# Mutating a nanobody against a zinc-ribbon domain-containing protein

One glutamate, on a helix among other acidic residues, takes both a hydrogen bond and a salt bridge from the starting nanobody. It belongs to the target, a zinc-ribbon domain-containing protein from Oscillospiraceae. Every structure and binding outcome here is computed, not measured.

Target: MSILDDVMVNAKAAIDDFGKKATDIADSSVLAISANNIKNEIEKKYTELGRIYYNEVKSGSLDLDDLEDLTGEIDILMEQLHAVQAKRASMRNRKICPKCKNAVPKDSSFCNKCGASLEEESED

Starting nanobody: DVQLVESGGGLVQPGGSLRLSCAASESILILSAMAWYRQGPGEQRELVAVIRMSGKIKYADSVKGRFTISRDNAKNMVYLLMSNLRPEDTAVYYCNRKHSEPWGQGTQVTVSS

Co-folded model of the target and the binder:
């Protein structure tokens, strides 16, 4: 299987495109609304995942590819949510802890919420 | 809400070819498992082809070897290239995200001599 499969290119392109849109948004109220909309979309995908699993098991036709498609969609939405939350944190001179996902002061060496070390990560 | 618009149908002779297009309003939609379905007169809608997020492709047995599904993510497009068309391929063709409920208008394909 090619390492350069369409899946890798497509998912990365969608995440990068959304990241550019998020960096153009300067209004914290718009960013908060966007984050909530993405969270709601993720919840809808969780519900759909459960519905598809139930229906396919009940019909004797479980197709794991259907579940894999949905987990891929959720992963893309989670990366989009991360981009929005990172922009929001940046506007408040803060950064996102990679472990607990809480916003912390930008110059923190440790997350003041969960205690994780922030200096050894490359996401700065 | 995301919209899908099918086009490219028409009247064609047996043995002919057509290319159907499906335009999506947003890039996230075409990264899903996208599918072409068809519904003939008085028949139930049936799955014709699927292109999955992973790039895996499946075809209904009745069209395997004659139809090709593809995706152009830069243009937010999904295509169905239909070759060696037969009268039994006559149907309204629909594009949708697999398991999605809202259906578009579809595009009519008619194969007759």
């Amino acid at each position: 299987m090619s390492i350069l499969d369409d899946v890798m290119v497509n998912a990365k392109a969608a995440i990068d495109d959304f990241g550019k849109k998020a960096t153009d948004i300067a209004d914290s109220s718009v960013l908060a609304i966007s984050a909530n909309n993405i969270k709601n979309e993720i919840e809808k995908k969780y519900t759909e995942l459960g519905r598809i699993y139930y229906n396919e098991v009940k019909s004797g036709s479980l197709d794991l590819d259907d579940l894999e498609d949905l987990t891929g969609e959720i992963d893309i939405l989670m990366e989009q949510l991360h981009a929005v939350q990172a922009k929001r944190a940046s506007m408040r001179n803060r950064k996102i802890c990679p472990k607990c996902k809480n916003a912390v002061p930008k110059d923190s060496s440790f997350c003041n919420k969960c205690g994780a070390s922030l200096e050894e990560e490359s996401e700065d | 809400d995301v919209q899908l618009v099918e086009s490219g149908g028409g009247l064609v002779q047996p043995g002919g070819s057509l290319r159907l297009s499906c335009a999506a309003s947003e890039s996230i939609l075409i990264l899903s498992a996208m599918a072409w379905y068809r519904q003939g007169p008085g028949e139930q809608r049936e799955l014709v082809a699927v292109i999955r997020m992973s790039g895996k492709i499946k075809y209904a047995d009745s069209v395997k070897g004659r139809f090709t599904i593809s995706r152009d993510n830069a243009k937010n497009m999904v295509y169905l290239l239909m070759s060696n068309l037969r009268p039994e391929d006559t149907a309204v063709y629909y594009c949708n995200r697999k398991h999605s409920e809202p259906w578009g208008q579809g595009t009519q394909v008619t194969v007759s001599s």

Numbering is sequential along each chain, not by antibody convention. Each step mutates the parent, the best binder so far, and only a predicted improvement replaces it.

## Step 1: S32Y/A33Y

Q: In CDR1, S32 hydrogen-bonds to target E73 and A33 rests against target D69. Does S32Y/A33Y improve predicted binding?

A: No, a large regression. No reliable complex emerges, perhaps because two tyrosines cannot fit so close to the helix.

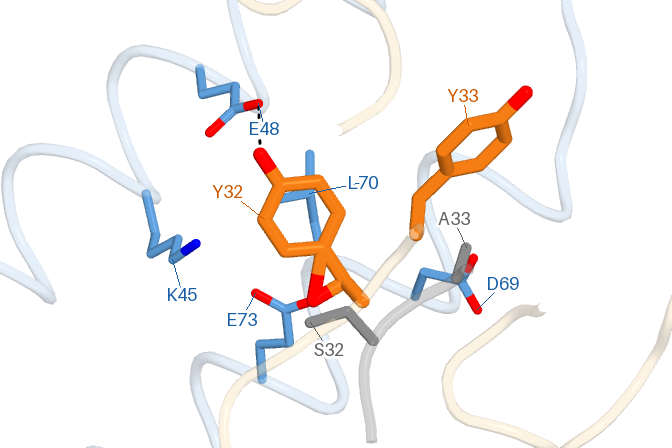
S32Y/A33Y near target D69 and E73, with old side chains gray, new ones orange and target residues blue. Only one of the repeated predictions is pictured each time, with dashes for its possible hydrogen bonds; a bond that most other predictions lack is treated as absent in the text.

## Step 2: A33P/H99F

Q: A33 touches target D69; H99 in CDR3 touches target I52 and hydrogen-bonds to D66. Does A33P/H99F give better predicted affinity?

A: Yes, and both mutations carry forward. P33 also reaches target E73, while F99 trades the hydrogen bond for contact with target D69 and L70. Broader packing probably helps.

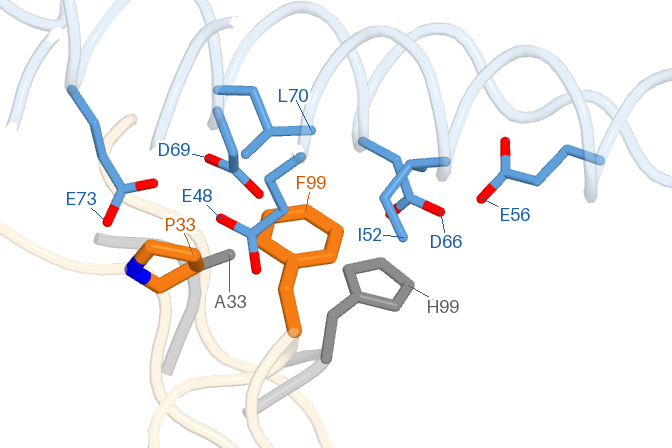
A33P/H99F near target I52, D69, L70 and E73.

## Step 3: L31A/R97P

Q: L31 in CDR1 touches target A11 and I76; R97 in CDR3 salt-bridges target E48 and E73, near K45. Is L31A/R97P expected to keep, gain or lose binding?

A: Likely to lose it heavily. The binder has no dependable placement, plausibly because proline removes the charge and constrains the backbone.

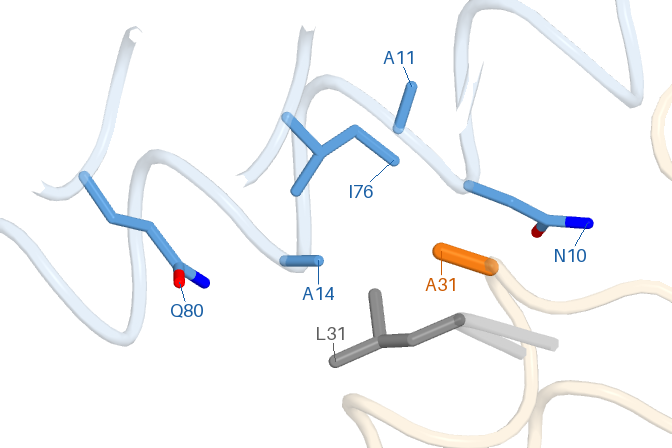
L31A near target A11 and I76.

## Step 4: L31V/M53Y/S54Q

Q: L31 touches target A11 and I76. In CDR2, M53 lies against target V7, D69, G72 and E73, and S54 grazes V7. Is L31V/M53Y/S54Q predicted to be beneficial, detrimental or neutral?

A: Strongly detrimental. The binding mode becomes uncertain; tyrosine may crowd the space over target G72.

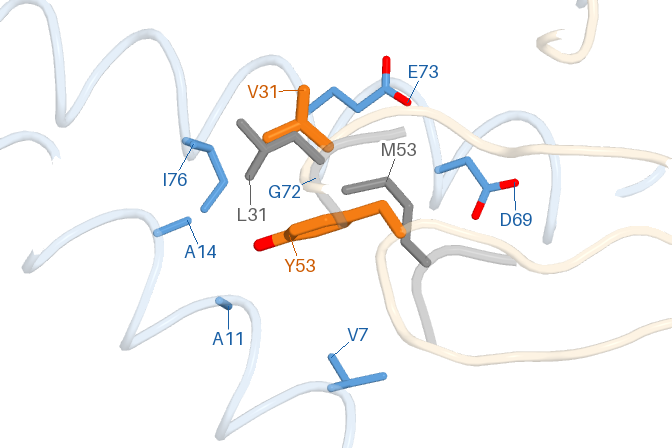
L31V/M53Y near target V7, G72 and I76.

## Step 5: L31Y/P33N/R97K

Q: L31 touches target A11 and I76, P33 meets D69 and E73, and R97 bridges E48 and E73. Does L31Y/P33N/R97K push predicted affinity up or down?

A: Far down. No credible complex remains to explain why, though lysine may not reproduce arginine's reach.

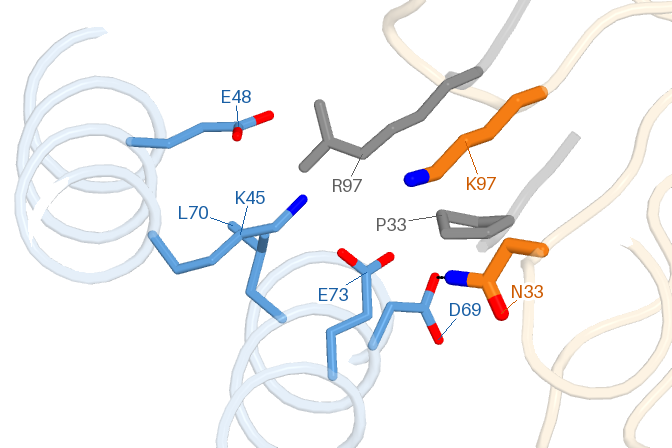
P33N/R97K near target E48, D69 and E73.

## Step 6: L31Y/F99L

Q: L31 touches target A11 and I76; F99 covers target I52, D66, D69 and L70. Is L31Y/F99L a predicted improvement?

A: No, a regression. Y31 leaves target I76 for N10 and A14, and L99 loses I52 and D69. Leucine probably underfills this patch.

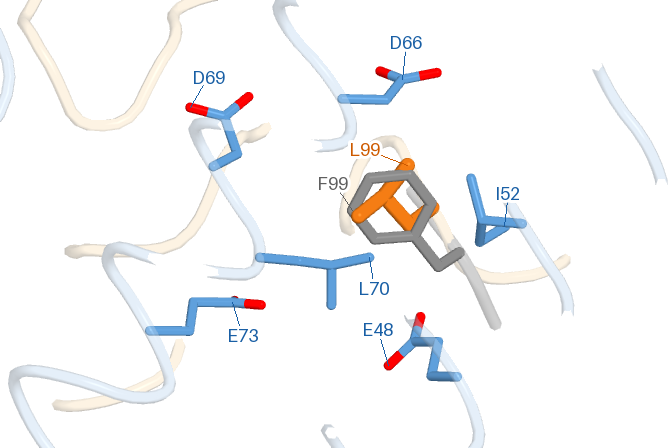
F99L near target I52, D66 and L70.

## Step 7: L31F/R97K/K98T

Q: L31 touches target A11 and I76, R97 bridges E48 and E73, and K98 bridges D66. Does L31F/R97K/K98T give better predicted affinity?

A: No, poorer. F31 spreads across more target surface, but the salt bridges at 97 and 98 vanish, as does S32's hydrogen bond. K97 still sits near target K45, so repulsion probably goes uncompensated.

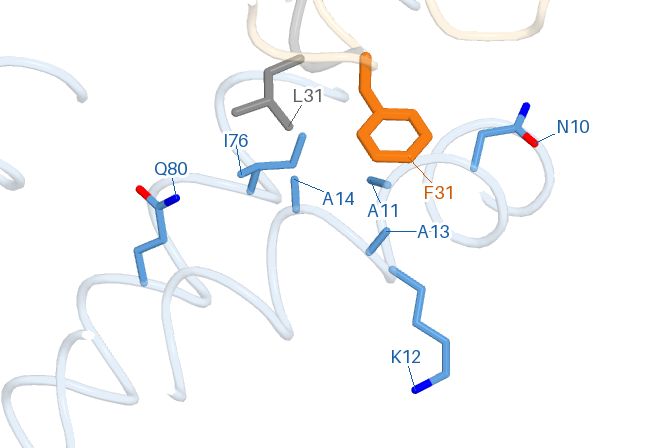
L31F near target N10, A14 and I76.

## Step 8: S32I/F99W

Q: S32 hydrogen-bonds to target E73; F99 covers target I52, D66, D69 and L70. Should S32I/F99W keep, gain or lose predicted binding?

A: Likely to lose it. W99 retains those contacts, but I32 only brushes E73. The missing hydroxyl is the likelier cause.

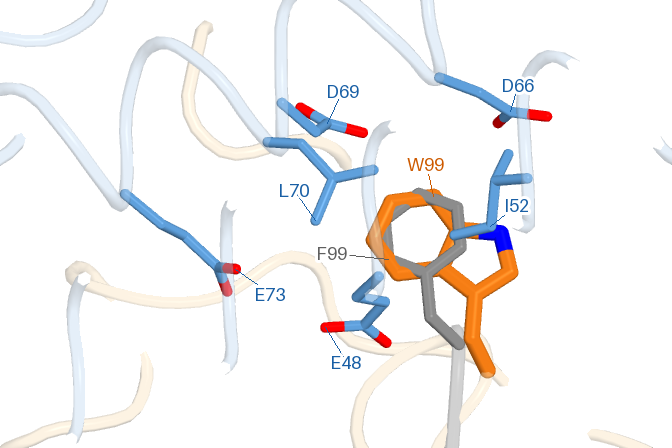
F99W near target I52, D66 and L70.

## Step 9: I30F/M53L

Q: I30 in CDR1 grazes target A14; M53 lies against target V7, D69, G72 and E73, its backbone bonded to D69. Which predicted label fits I30F/M53L: beneficial, detrimental or neutral?

A: Detrimental. L53 keeps those contacts and adds a backbone hydrogen bond to target N10. F30 merely skims N10 and F99 loses target D69, so the new bulk may be unhelpful.

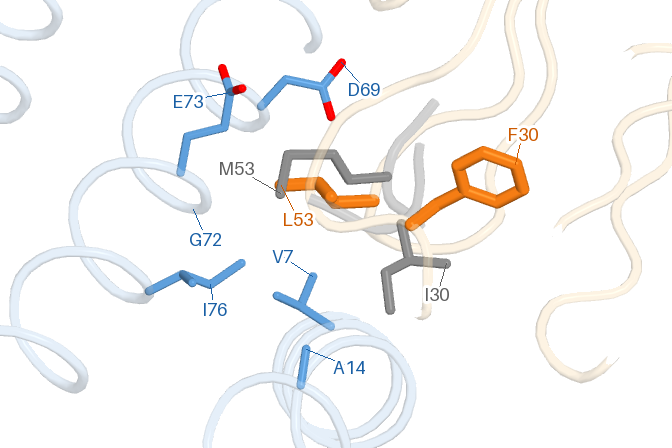
I30F/M53L near target V7, A14 and G72.

## Step 10: I30S/L31T/M53L

Q: I30 grazes target A14, L31 touches A11 and I76, and M53 spans V7, D69, G72 and E73. Which way does I30S/L31T/M53L push predicted affinity?

A: Up, and all three carry forward. S30 makes light contact, T31 keeps target I76, and L53 again bonds to target N10. Comparison with step 9 suggests that smaller CDR1 residues suit this arrangement.

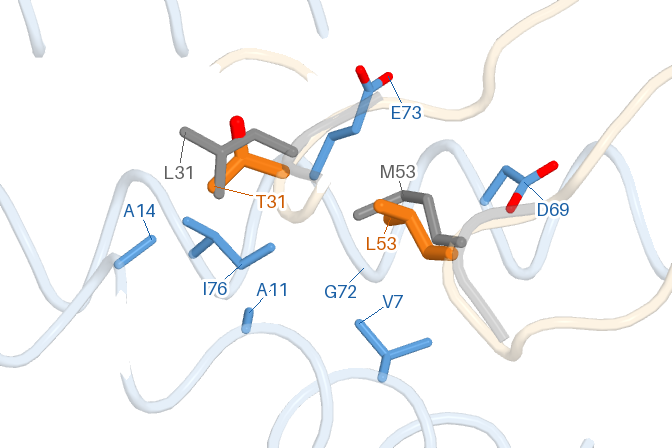
L31T/M53L near target V7, G72 and I76.

## Step 11: S54D/R97T

Q: S54's backbone now hydrogen-bonds to target N10; R97 bridges target E48 and E73. Does S54D/R97T improve predicted binding?

A: No, a large regression, with no trustworthy placement. Both mutations make the binder more negative, which probably suits this acidic surface poorly.

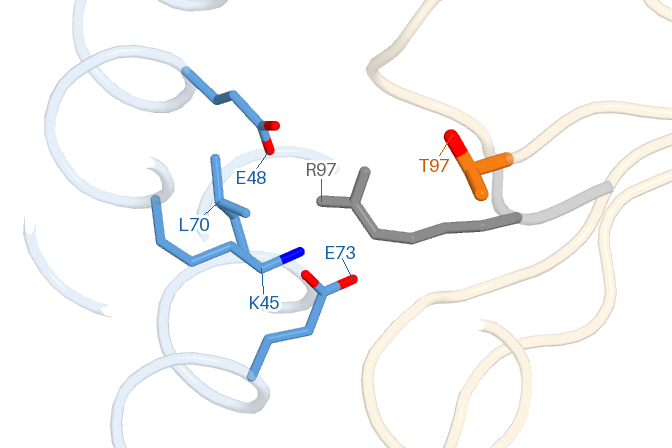
R97T near target K45, E48 and E73.

## Step 12: L29V/F99W

Q: L29 in CDR1 has no lasting target contact; F99 covers target I52, D66, D69 and L70. Does L29V/F99W give better predicted affinity?

A: Yes, and this becomes the parent. V29 stays clear of the target, W99 keeps all but D69, and L53 gains target I76. Tryptophan may fill the patch better, though V29 could act indirectly.

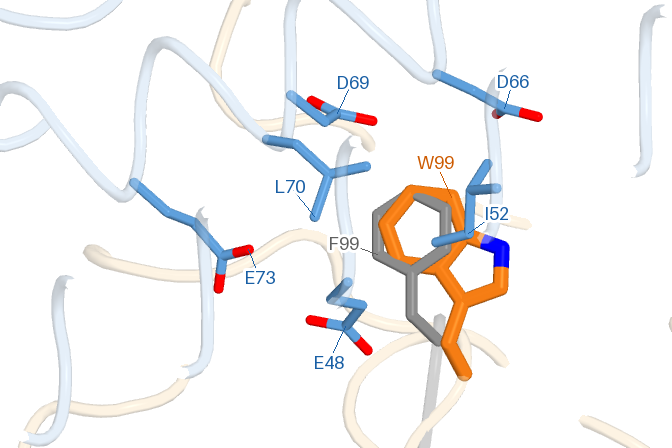
F99W near target I52, D66 and L70.

## Step 13: S30G/P33A/W99F

Q: S30 grazes target N10, A11 and A14, P33 meets D69 and E73, and W99 covers I52, D66 and L70. Is S30G/P33A/W99F expected to keep, gain or lose binding?

A: Likely to lose much of it. F99 retains the patch and A33's backbone bonds to target E73, but S32's hydrogen bond and R97's bridge to target E48 disappear. A more flexible CDR1 may be responsible.

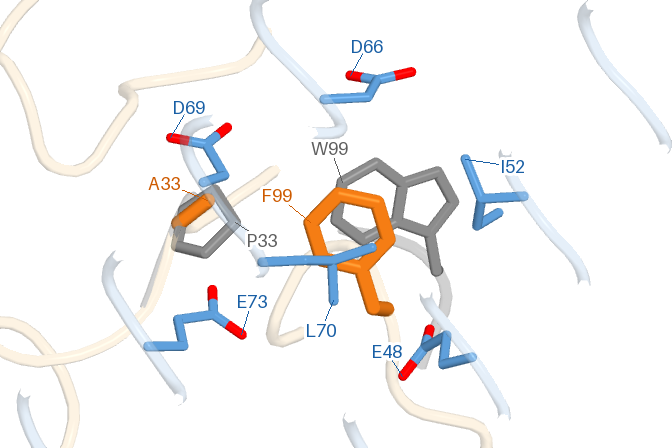
P33A/W99F near target I52, D69 and E73.

## Step 14: K58D/K98R/W99R

Q: K58 in CDR2 bridges target D63, K98 bridges D66, and W99 covers I52, D66 and L70. Is K58D/K98R/W99R predicted to be beneficial, detrimental or neutral?

A: Strongly detrimental. R98 keeps its bridge and R99 pairs with target E48, D66 and E73. However, D58 faces target D65, while S32 loses its hydrogen bond and binder R52 loses target D63. Repulsion and the missing ring probably outweigh the new bridges.

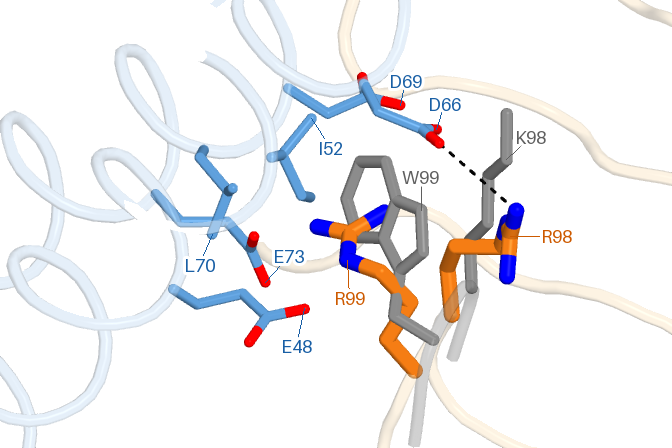
K98R/W99R near target E48, D66 and E73.

## Step 15: G55D/S100G

Q: G55 in CDR2 brushes target N10; S100 in CDR3 has no persistent contact. Does G55D/S100G push predicted affinity up or down?

A: Neither, it seems, so the parent stays. D55 hydrogen-bonds to N10 while S54 stops doing so, probably an even exchange.

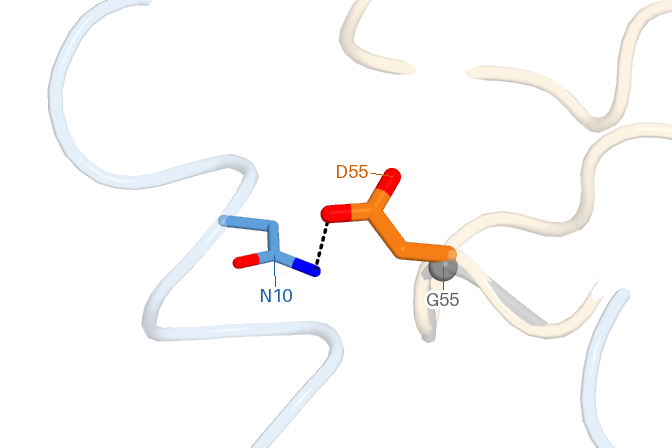
G55D near target N10.

## Step 16: L53K/R97Q/W99K

Q: L53 stretches from target V7 to I76, R97 bridges E48 and E73, and W99 covers I52, D66 and L70. Is L53K/R97Q/W99K a predicted improvement?

A: No, a large regression, without a convincing complex. Lysines probably suit the nonpolar patches poorly, and glutamine cannot form salt bridges.

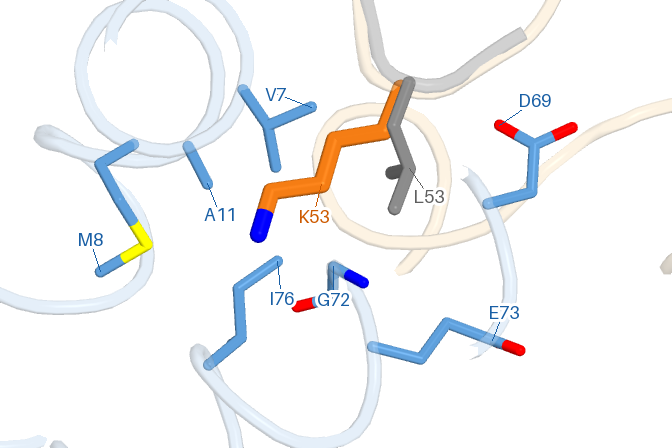
L53K, overlaid on the parent's pose, near target V7, G72 and I76.

## Step 17: T31R/L53F/K58R

Q: T31 touches target I76, L53 spans V7, D69, G72, E73 and I76, and K58 bridges D63. Does T31R/L53F/K58R give better predicted affinity?

A: No, far poorer. Both arginines keep the old contacts, but F53 loses target V7 and E73, and the backbone bonds to target N10 disappear. The ring may displace CDR2.

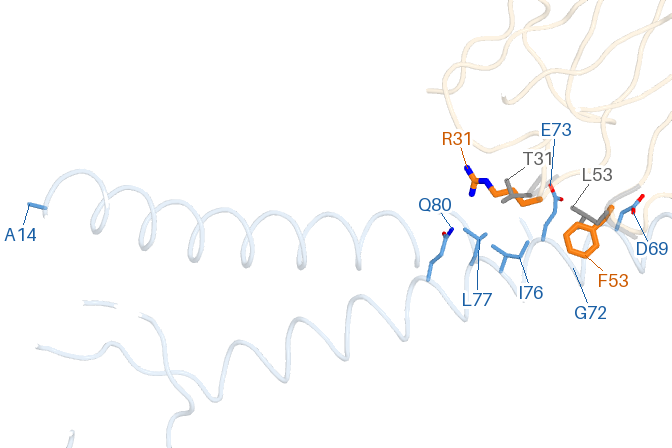
T31R/L53F near target D69, G72 and I76.

## Step 18: S30T/W99S

Q: S30 grazes target N10, A11 and A14; W99 covers target I52, D66 and L70. Should S30T/W99S keep, gain or lose predicted binding?

A: Likely to lose it heavily. T30 still makes only light contact, and S99 holds nothing. S32's hydrogen bond and R97's bridge to target E48 also go, suggesting that the ring steadies the wider interface.

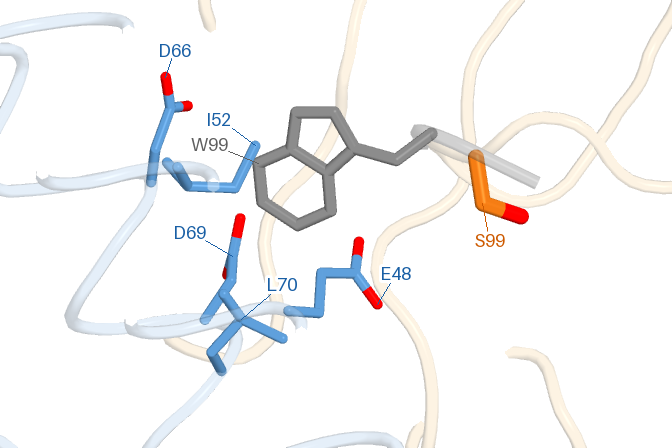
W99S near target I52, D66 and L70.

## Step 19: S27Y/S30Y

Q: In CDR1, S27 brushes target A14 and S30 grazes target N10, A11 and A14. Which predicted label fits S27Y/S30Y: beneficial, detrimental or neutral?

A: Detrimental. Y27 reaches target D17, while Y30 only skims N10 and A11. These contacts do not explain the decline.

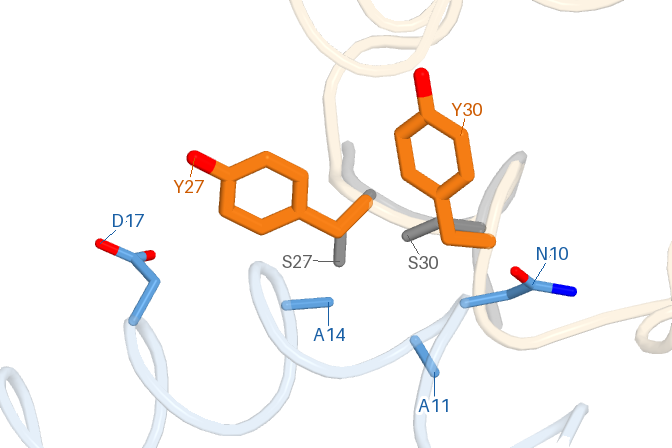
S27Y/S30Y near target N10, A14 and D17.

## The resulting design

The best design comes from step 12 and carries L29V/I30S/L31T/A33P/M53L/H99W. It is predicted to bind far better than the start, with moderate confidence in the interface.

Final nanobody: DVQLVESGGGLVQPGGSLRLSCAASESIVSTSPMAWYRQGPGEQRELVAVIRLSGKIKYADSVKGRFTISRDNAKNMVYLLMSNLRPEDTAVYYCNRKWSEPWGQGTQVTVSS

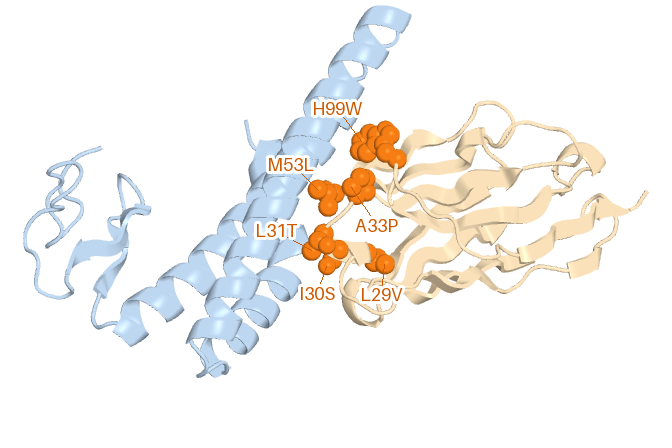
The final complex, with the target pale blue, the binder pale orange and changed side chains as orange spheres.

## What this target wants

Because mutations always come in groups, individual preferences remain inferences. The predictions favor positive charge facing the target's acids: binder R97 at E48 and E73, K98 at D66, and R52, K56 and K58 along the stretch from D63 to D69.

They also favor an aromatic ring at binder position 99, over target I52 and L70, and a flexible aliphatic side chain such as leucine at 53, across target V7, G72 and I76. In CDR1 they favor compact residues: S30, T31, P33 and S32, whose hydroxyl can bond to target E73.

The changes to avoid, by these predictions, are replacing R97, removing the ring at 99, putting a ring or charge at 53, crowding CDR1 with bulky side chains, and placing an acid opposite the target's own.